# Designing a minibinder for a Helotiales hydrophobic surface binding protein

The target is a hydrophobic surface binding protein from Helotiales.

Target sequence: MVAIKNIFCFITAVTAATIYQRTPATILTDITTIDTNVNALTKAVDNYNGGFFDLLTVSSAESTLETSIKNAATDTANTSPLSSADSTNILNAINHLIPDIQQALDALVAKKTTFANAGVASTVEGDLANLKKETDTFGKNLLAISSSDVEPKLSATLSTIDNDFTNAEAAF

Starting binder: QFSFFSDDDKEFMASFIIIMSIIIDALDDDDVDDETRKKLIKLANRAIKIFRNWVEKKMEEMRKKQ

Computed backbone of the complex, before any changes:
Amino acid sequence: MVAIKNIFCFITAVTAATIYQRTPATILTDITTIDTNVNALTKAVDNYNGGFFDLLTVSSAESTLETSIKNAATDTANTSPLSSADSTNILNAINHLIPDIQQALDALVAKKTTFANAGVASTVEGDLANLKKETDTFGKNLLAISSSDVEPKLSATLSTIDNDFTNAEAAF
Amino acid sequence: QFSFFSDDDKEFMASFIIIMSIIIDALDDDDVDDETRKKLIKLANRAIKIFRNWVEKKMEEMRKKQ
Repeated sequence: MVAIKNIFCFITAVTAATIYQRTPATILTDITTIDTNVNALTKAVDNYNGGFFDLLTVSSAESTLETSIKNAATDTANTSPLSSADSTNILNAINHLIPDIQQALDALVAKKTTFANAGVASTVEGDLANLKKETDTFGKNLLAISSSDVEPKLSATLSTIDNDFTNAEAAF
Repeated sequence: QFSFFSDDDKEFMASFIIIMSIIIDALDDDDVDDETRKKLIKLANRAIKIFRNWVEKKMEEMRKKQ
């Protein structure tokens, strides 16, 4: 009786794992979604001049970006180790993201006084810490599945992004 | 007194009241599906957090004017 239950749970787990298995194409789509959300955050922050509705837009754009990074980290955790070709494609996608991330961080720092006047400077600082943490988790999961030939380049690229977050945090 | 609050402060407070009224009216609609209802609740919570932080800053500023 116990053996039959164990066999059934094993078959179910194998079937579930197959159903939830992600592909490199899913990760590339996730990176495109992150880039879209990074640029939406930049636009919201650039438009923010102290009004409540614009601040609500910034807050919503930040939350959407956090969710897209969390989704990418989860999908990456459910992806089998990557080929060299797939690892290279993902590295190139991350490299394309870097200037857009820097632009968003610069926009946030440029509005520091405006956020402070609305009483939300500490909230924005917390948001930066959360975005950094979720990005680090995504990066760690990518490194864990990247091919050995790409892994050093990916690690260096992810360190650049982490440093950009650290610099933005220091400005707050 | 009313002179402590600038015109920008009054607009900030009015905007919060307006958005909360819109969200509450939308949540009171029985035809709203569960996914839209969850999004409205998240939006309301975000608006309240923004306004609470703003009020806390204004209360601190009022204490400094004593």

Every structure and outcome here is a computed prediction, and no affinity has been measured.

## Around target residues F52, L56 and G119

In the binder's second helix, L43 rests on target L56, and I50 on target F52, L55 and L56. What happens with L43V and I50F together?

The variant ranks far lower than the starting design, which remains the baseline, and has no reliable bound structure. Shortening one side chain while enlarging another may spoil the fit, but neither substitution can be blamed alone.

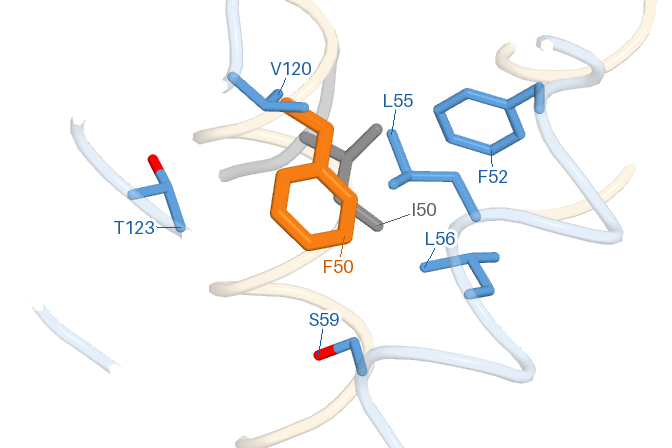
I50F near target F52, L55 and L56, with the old side chain gray, the new one orange and target residues blue. In every panel, a dashed line is a polar contact in that particular model; only those that persist from model to model count as bonds in the text.

Binder S15, in the first helix, lies against target F52 and F53. How does S15L fare?

Computed binding drops sharply, and the binder cannot be placed with confidence. Leucine usually suits aromatic neighbors, but its branched, nonpolar side chain may fit poorly here.

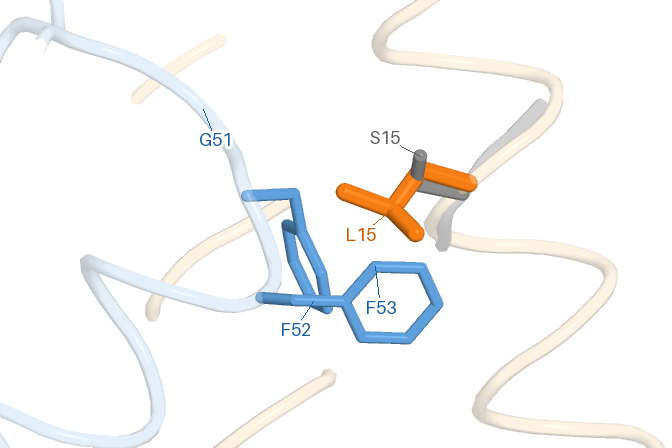
S15L laid onto the earlier pose, beside target G51, F52 and F53.

Binder K57, in the second helix, hydrogen-bonds to the backbone of target A116 and touches N117 and G119. What does K57M do?

The ranking is essentially unchanged, so the baseline keeps lysine. Methionine lies against target A118 and G119, and this nonpolar contact may offset the lost hydrogen bond.

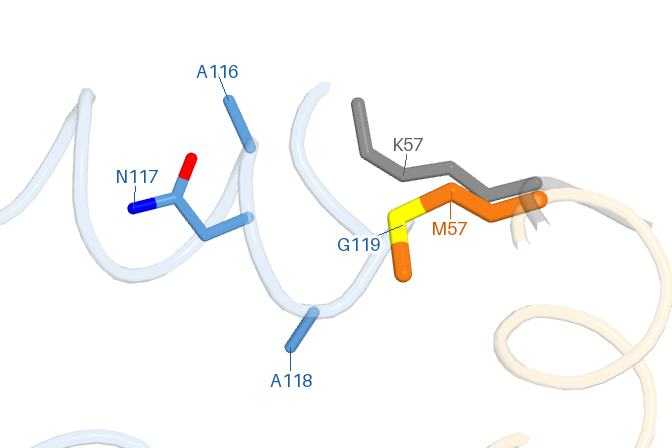
K57M beside target A116, N117, A118 and G119.

Binder I19 contacts target F52 and F53, while I50 contacts target F52, L55 and L56. What follows from combining I19Y and I50M?

This is expected to be a much weaker binder, with no dependable pose. Tyrosine could crowd the target's rings, or flexible methionine could pack loosely; the pair leaves the cause open.

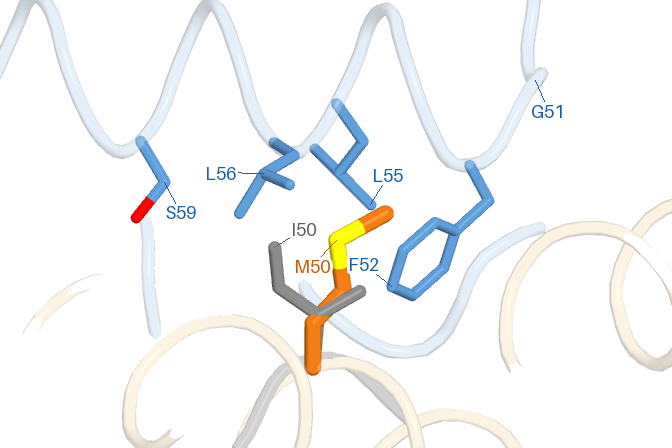
I50M laid onto the earlier pose, near target F52, L55 and L56.

Binder F51, in the second helix, only grazes target F52. Does F51R matter?

It is predicted to impair binding severely, and no convincing complex emerges. So slight a contact hardly explains this. The ring may support the binder's own fold, or a charge may be unwelcome beside F52.

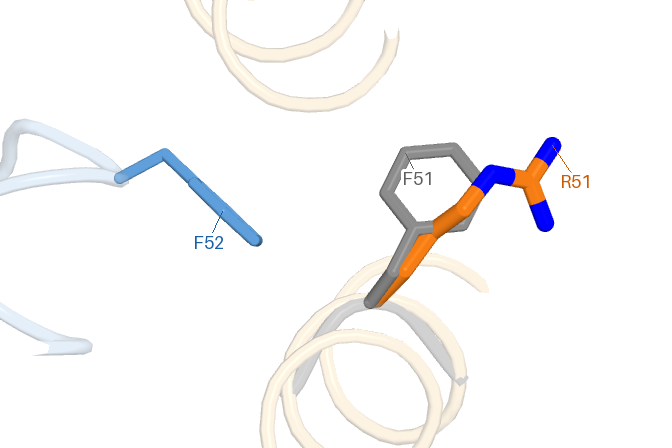
F51R laid onto the earlier pose, near target F52.

What if binder S15, next to target F52 and F53, takes the smaller substitution S15V?

This variant ranks far lower, and its placement is uncertain. Valine is compact, so bulk alone seems an unlikely explanation. Like leucine, it removes serine's polarity.

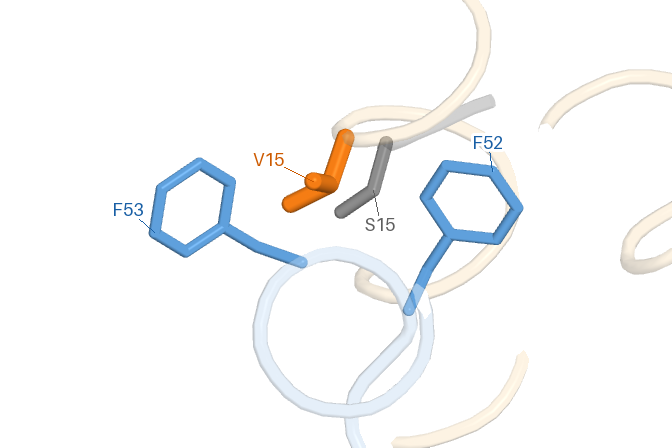
S15V beside target F52 and F53.

Binder I50 sits on target F52, L55 and L56. What is the effect of I50V alone?

Computed binding goes down steeply, leaving no trustworthy pose. Valine is one carbon smaller and probably fills this hydrophobic site less well.

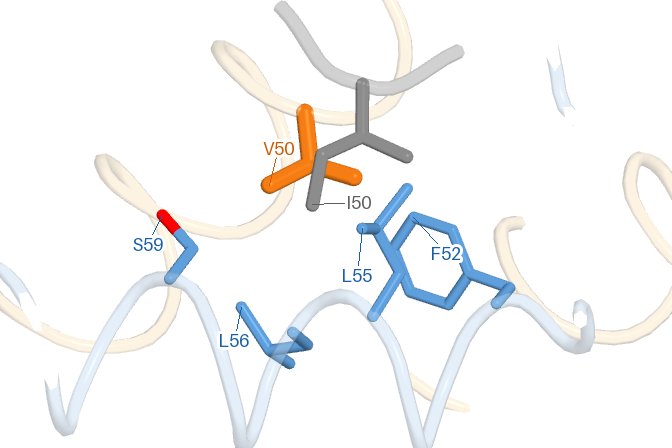
I50V near target F52, L55, L56 and S59.

Binder L43 touches target L56, and binder F51 brushes target F52. How do L43Y and F51T perform together?

The pair is computed to be highly unfavorable, without a settled binding arrangement. Both arginine and threonine at 51 now accompany a large decline, although tyrosine at 43 could also be responsible here.

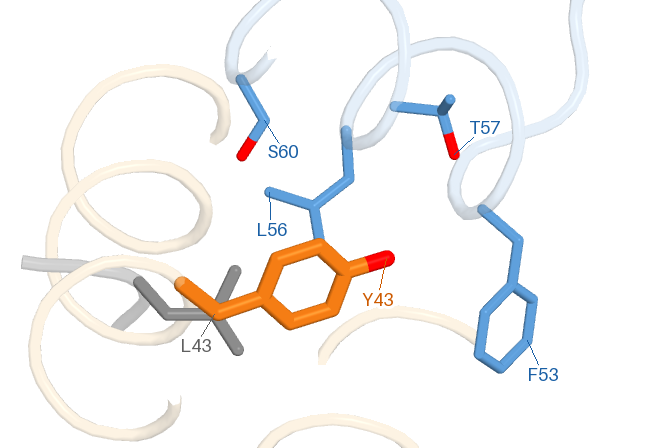
L43Y near target F53, L56, T57 and S60.

Binder S15 borders the rings of target F52 and F53. What comes of making it aromatic with S15Y?

The variant is expected to bind far more weakly, and no clear pose is found. Despite keeping a hydroxyl, tyrosine presents mostly ring surface, which this position may not accommodate.

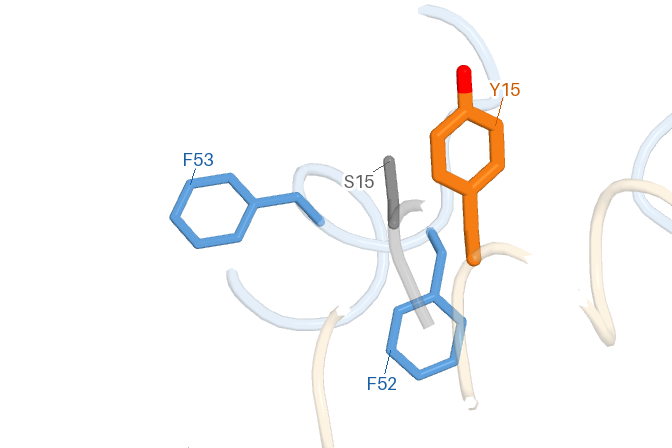
S15Y beside target F52 and F53.

## Binder position 53 and the aromatic residues of the first helix

Binder N53, in the second helix, hydrogen-bonds to target T123. What does N53I change?

Computed binding goes up markedly, and this variant becomes the baseline. Isoleucine settles against target G119. Elsewhere, binder A47 gains contact with target L56, while binder K57 loses its hydrogen bond to A116. Glycine leaves the target's backbone accessible, and covering it with a nonpolar side chain may be worth more than the hydrogen bonds given up.

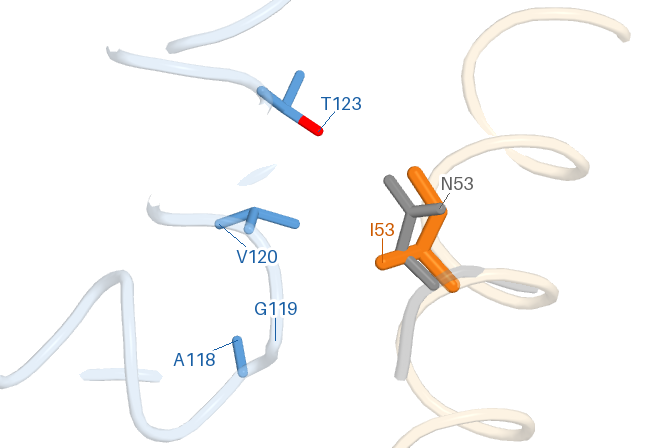
N53I near target A118, G119, V120 and T123.

Binder F16 lies against target F52. How does F16M compare with the new baseline?

It ranks far lower and yields no reliable complex. Methionine is also hydrophobic, which suggests that the flat, rigid ring matters.

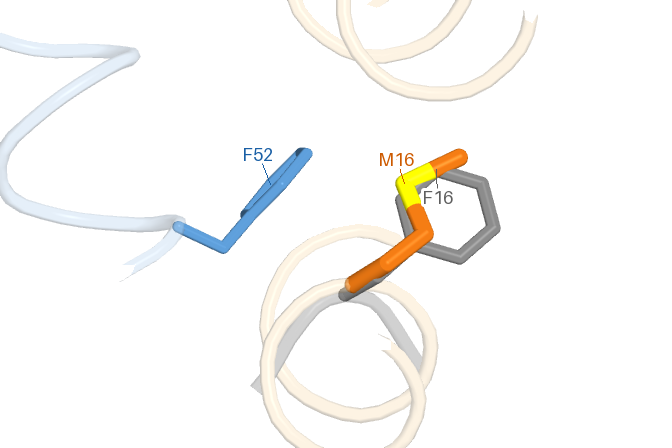
F16M beside target F52.

Binder F12 covers target G51 and F52. What is predicted for F12E?

Binding is predicted to be badly impaired, with the binder's position unresolved. Glutamate probably replaces useful ring packing with a charge that is costly to bury.

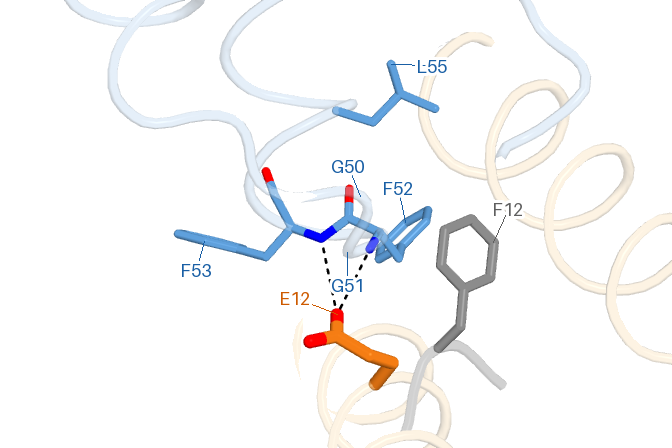
F12E near target G50, G51, F52, F53 and L55.

Binder F12 and F16 both meet target F52, and F12 also reaches G51. What about F12G with F16H?

The combination is computed to be very unfavorable and gives no credible pose. Glycine removes a side chain and tends to destabilize helices, while histidine is more polar than phenylalanine. Either could contribute.

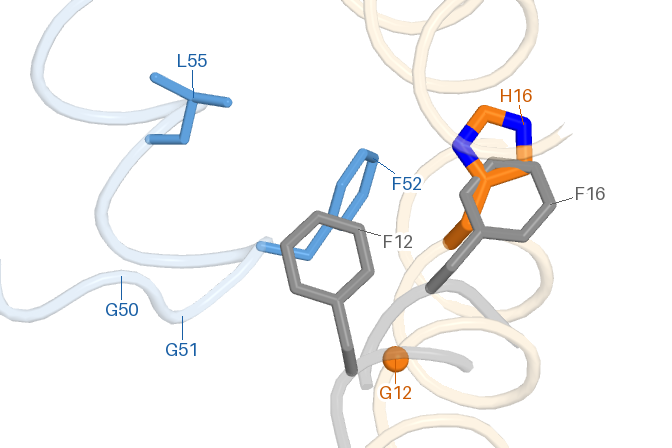
F12G and F16H near target G50, G51, F52 and L55.

## The binder's second helix and position 15

In the current baseline, binder K57 touches target N117 and G119. What does reversing its charge with K57E do?

Computed binding falls substantially. Glutamate hydrogen-bonds to target S122, and binder F12 gains contact with V120. However, binder R46 loses a hydrogen bond to target S59, A47 leaves target L56, and W54 leaves target A118. The binder appears to shift, at a cost the new contacts do not repay.

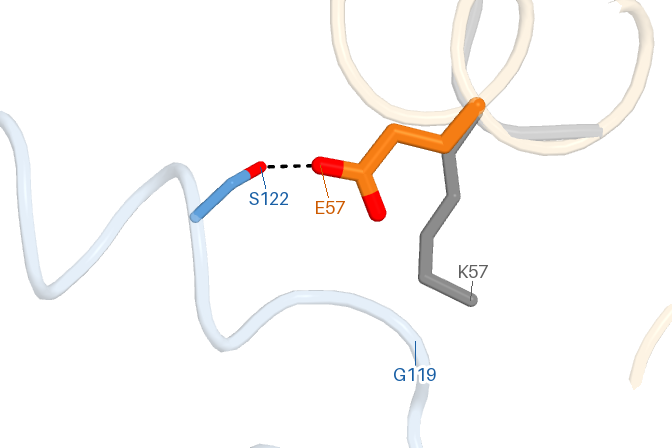
K57E near target G119 and S122, with the old binder laid onto the new pose.

Binder I50 still contacts target F52, L55 and L56. How does its isomer fare in I50L?

This is expected to be a stronger binder, and it becomes the baseline, retaining N53I. Leucine contacts target L55 and L56 but no longer F52, so added contacts do not explain the gain. It preserves the volume that valine lacks and generally favors helices more than isoleucine does, which may help.

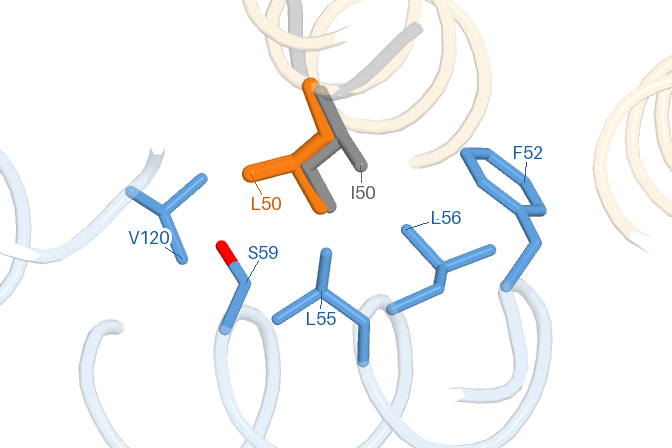
I50L near target F52, L55, L56, S59 and V120.

Binder W54 rests on target A118. What happens with W54F?

The variant ranks much lower. Phenylalanine makes no consistent target contact, and binder K57 loses touch with target N117. Tryptophan's larger ring system is probably needed to span the gap.

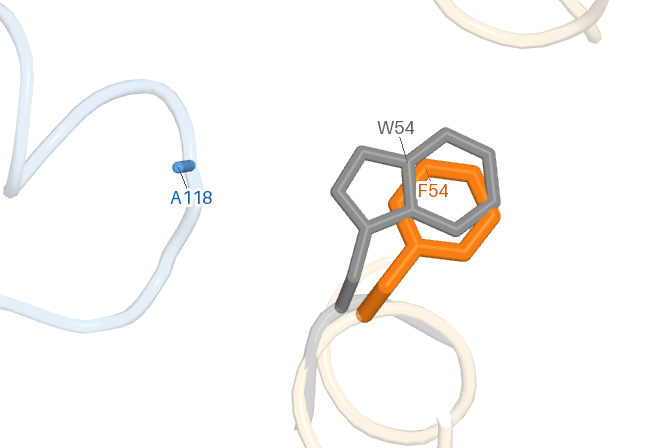
W54F near target A118.

Binder A47 sits against target F52 and L56. What is the result of A47Y?

It is predicted to impair binding heavily, and no confident placement remains. Where a methyl group already reaches the target, tyrosine probably holds the surfaces apart.

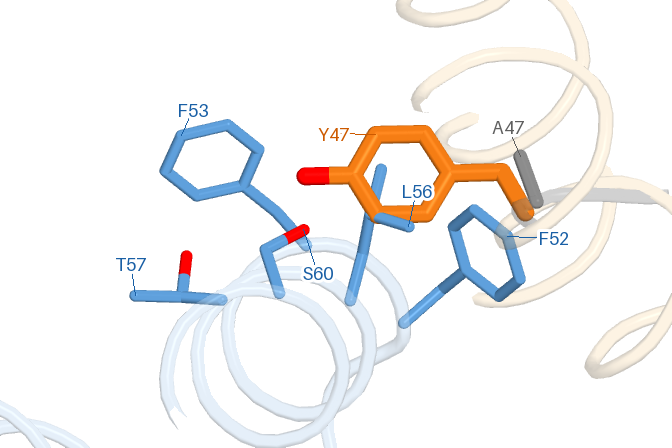
A47Y laid onto the earlier pose, near target F52, F53 and L56.

With leucine at 50, binder K57 still touches target N117 and G119. How does K57E behave in this setting?

Again it is computed to be strongly unfavorable. Glutamate keeps only the G119 contact. Since neutral methionine was tolerated earlier, the likely problem is glutamate's negative charge or shorter nonpolar stretch, rather than loss of the positive charge.

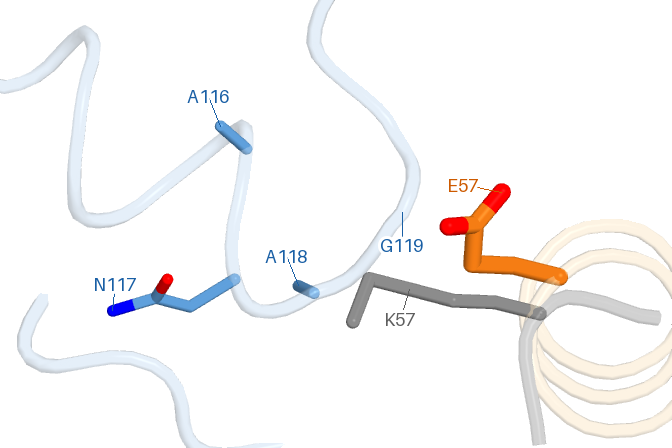
K57E beside target A116, N117, A118 and G119.

Binder S15 now touches target F52, while K57 touches target N117 and G119. What do S15E and K57M achieve together?

The pair is predicted to improve binding and is carried forward. Glutamate lies against target F53 and hydrogen-bonds to the backbone of F52 and F53, a role leucine and valine cannot fill. Methionine spans target N117, A118 and G119. K57M alone made little difference on an earlier baseline, but S15E is never tested alone, so the credit cannot be divided.

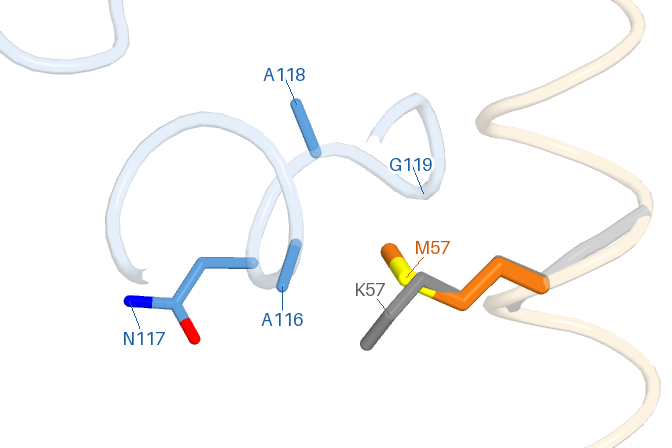
K57M beside target A116, N117, A118 and G119.

## The whole interface

The best design combines S15E, I50L, N53I and K57M. It ranks far higher than the start, and its interface is predicted with confidence.

Final binder: QFSFFSDDDKEFMAEFIIIMSIIIDALDDDDVDDETRKKLIKLANRAIKLFRIWVEMKMEEMRKKQ

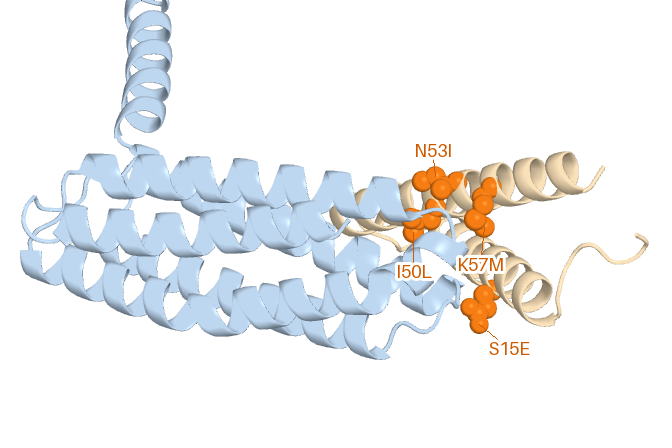
The final complex, with the target pale blue, the binder pale orange and side chains that differ from the start as orange spheres.

The predictions favor close hydrophobic packing around target F52, F53, L55 and L56. The binder supplies aromatic rings at 12, 16 and 51, a small alanine at 47, and leucine at 50, which touches F52 again in the final model. I18, I19 and L43 add aliphatic contacts, though none is tested alone. Polar contacts border this patch: binder E15 meets the backbone of target F52 and F53, and binder R46 hydrogen-bonds to target S63.

Around target N117, A118 and G119, the predictions favor isoleucine at binder position 53 and tryptophan at 54, with methionine or lysine at 57. They disfavor leucine, valine or tyrosine at 15, a bulky ring at 47, smaller side chains at 50 or 54, glutamate at 57, and giving up the rings at 12, 16 or 51.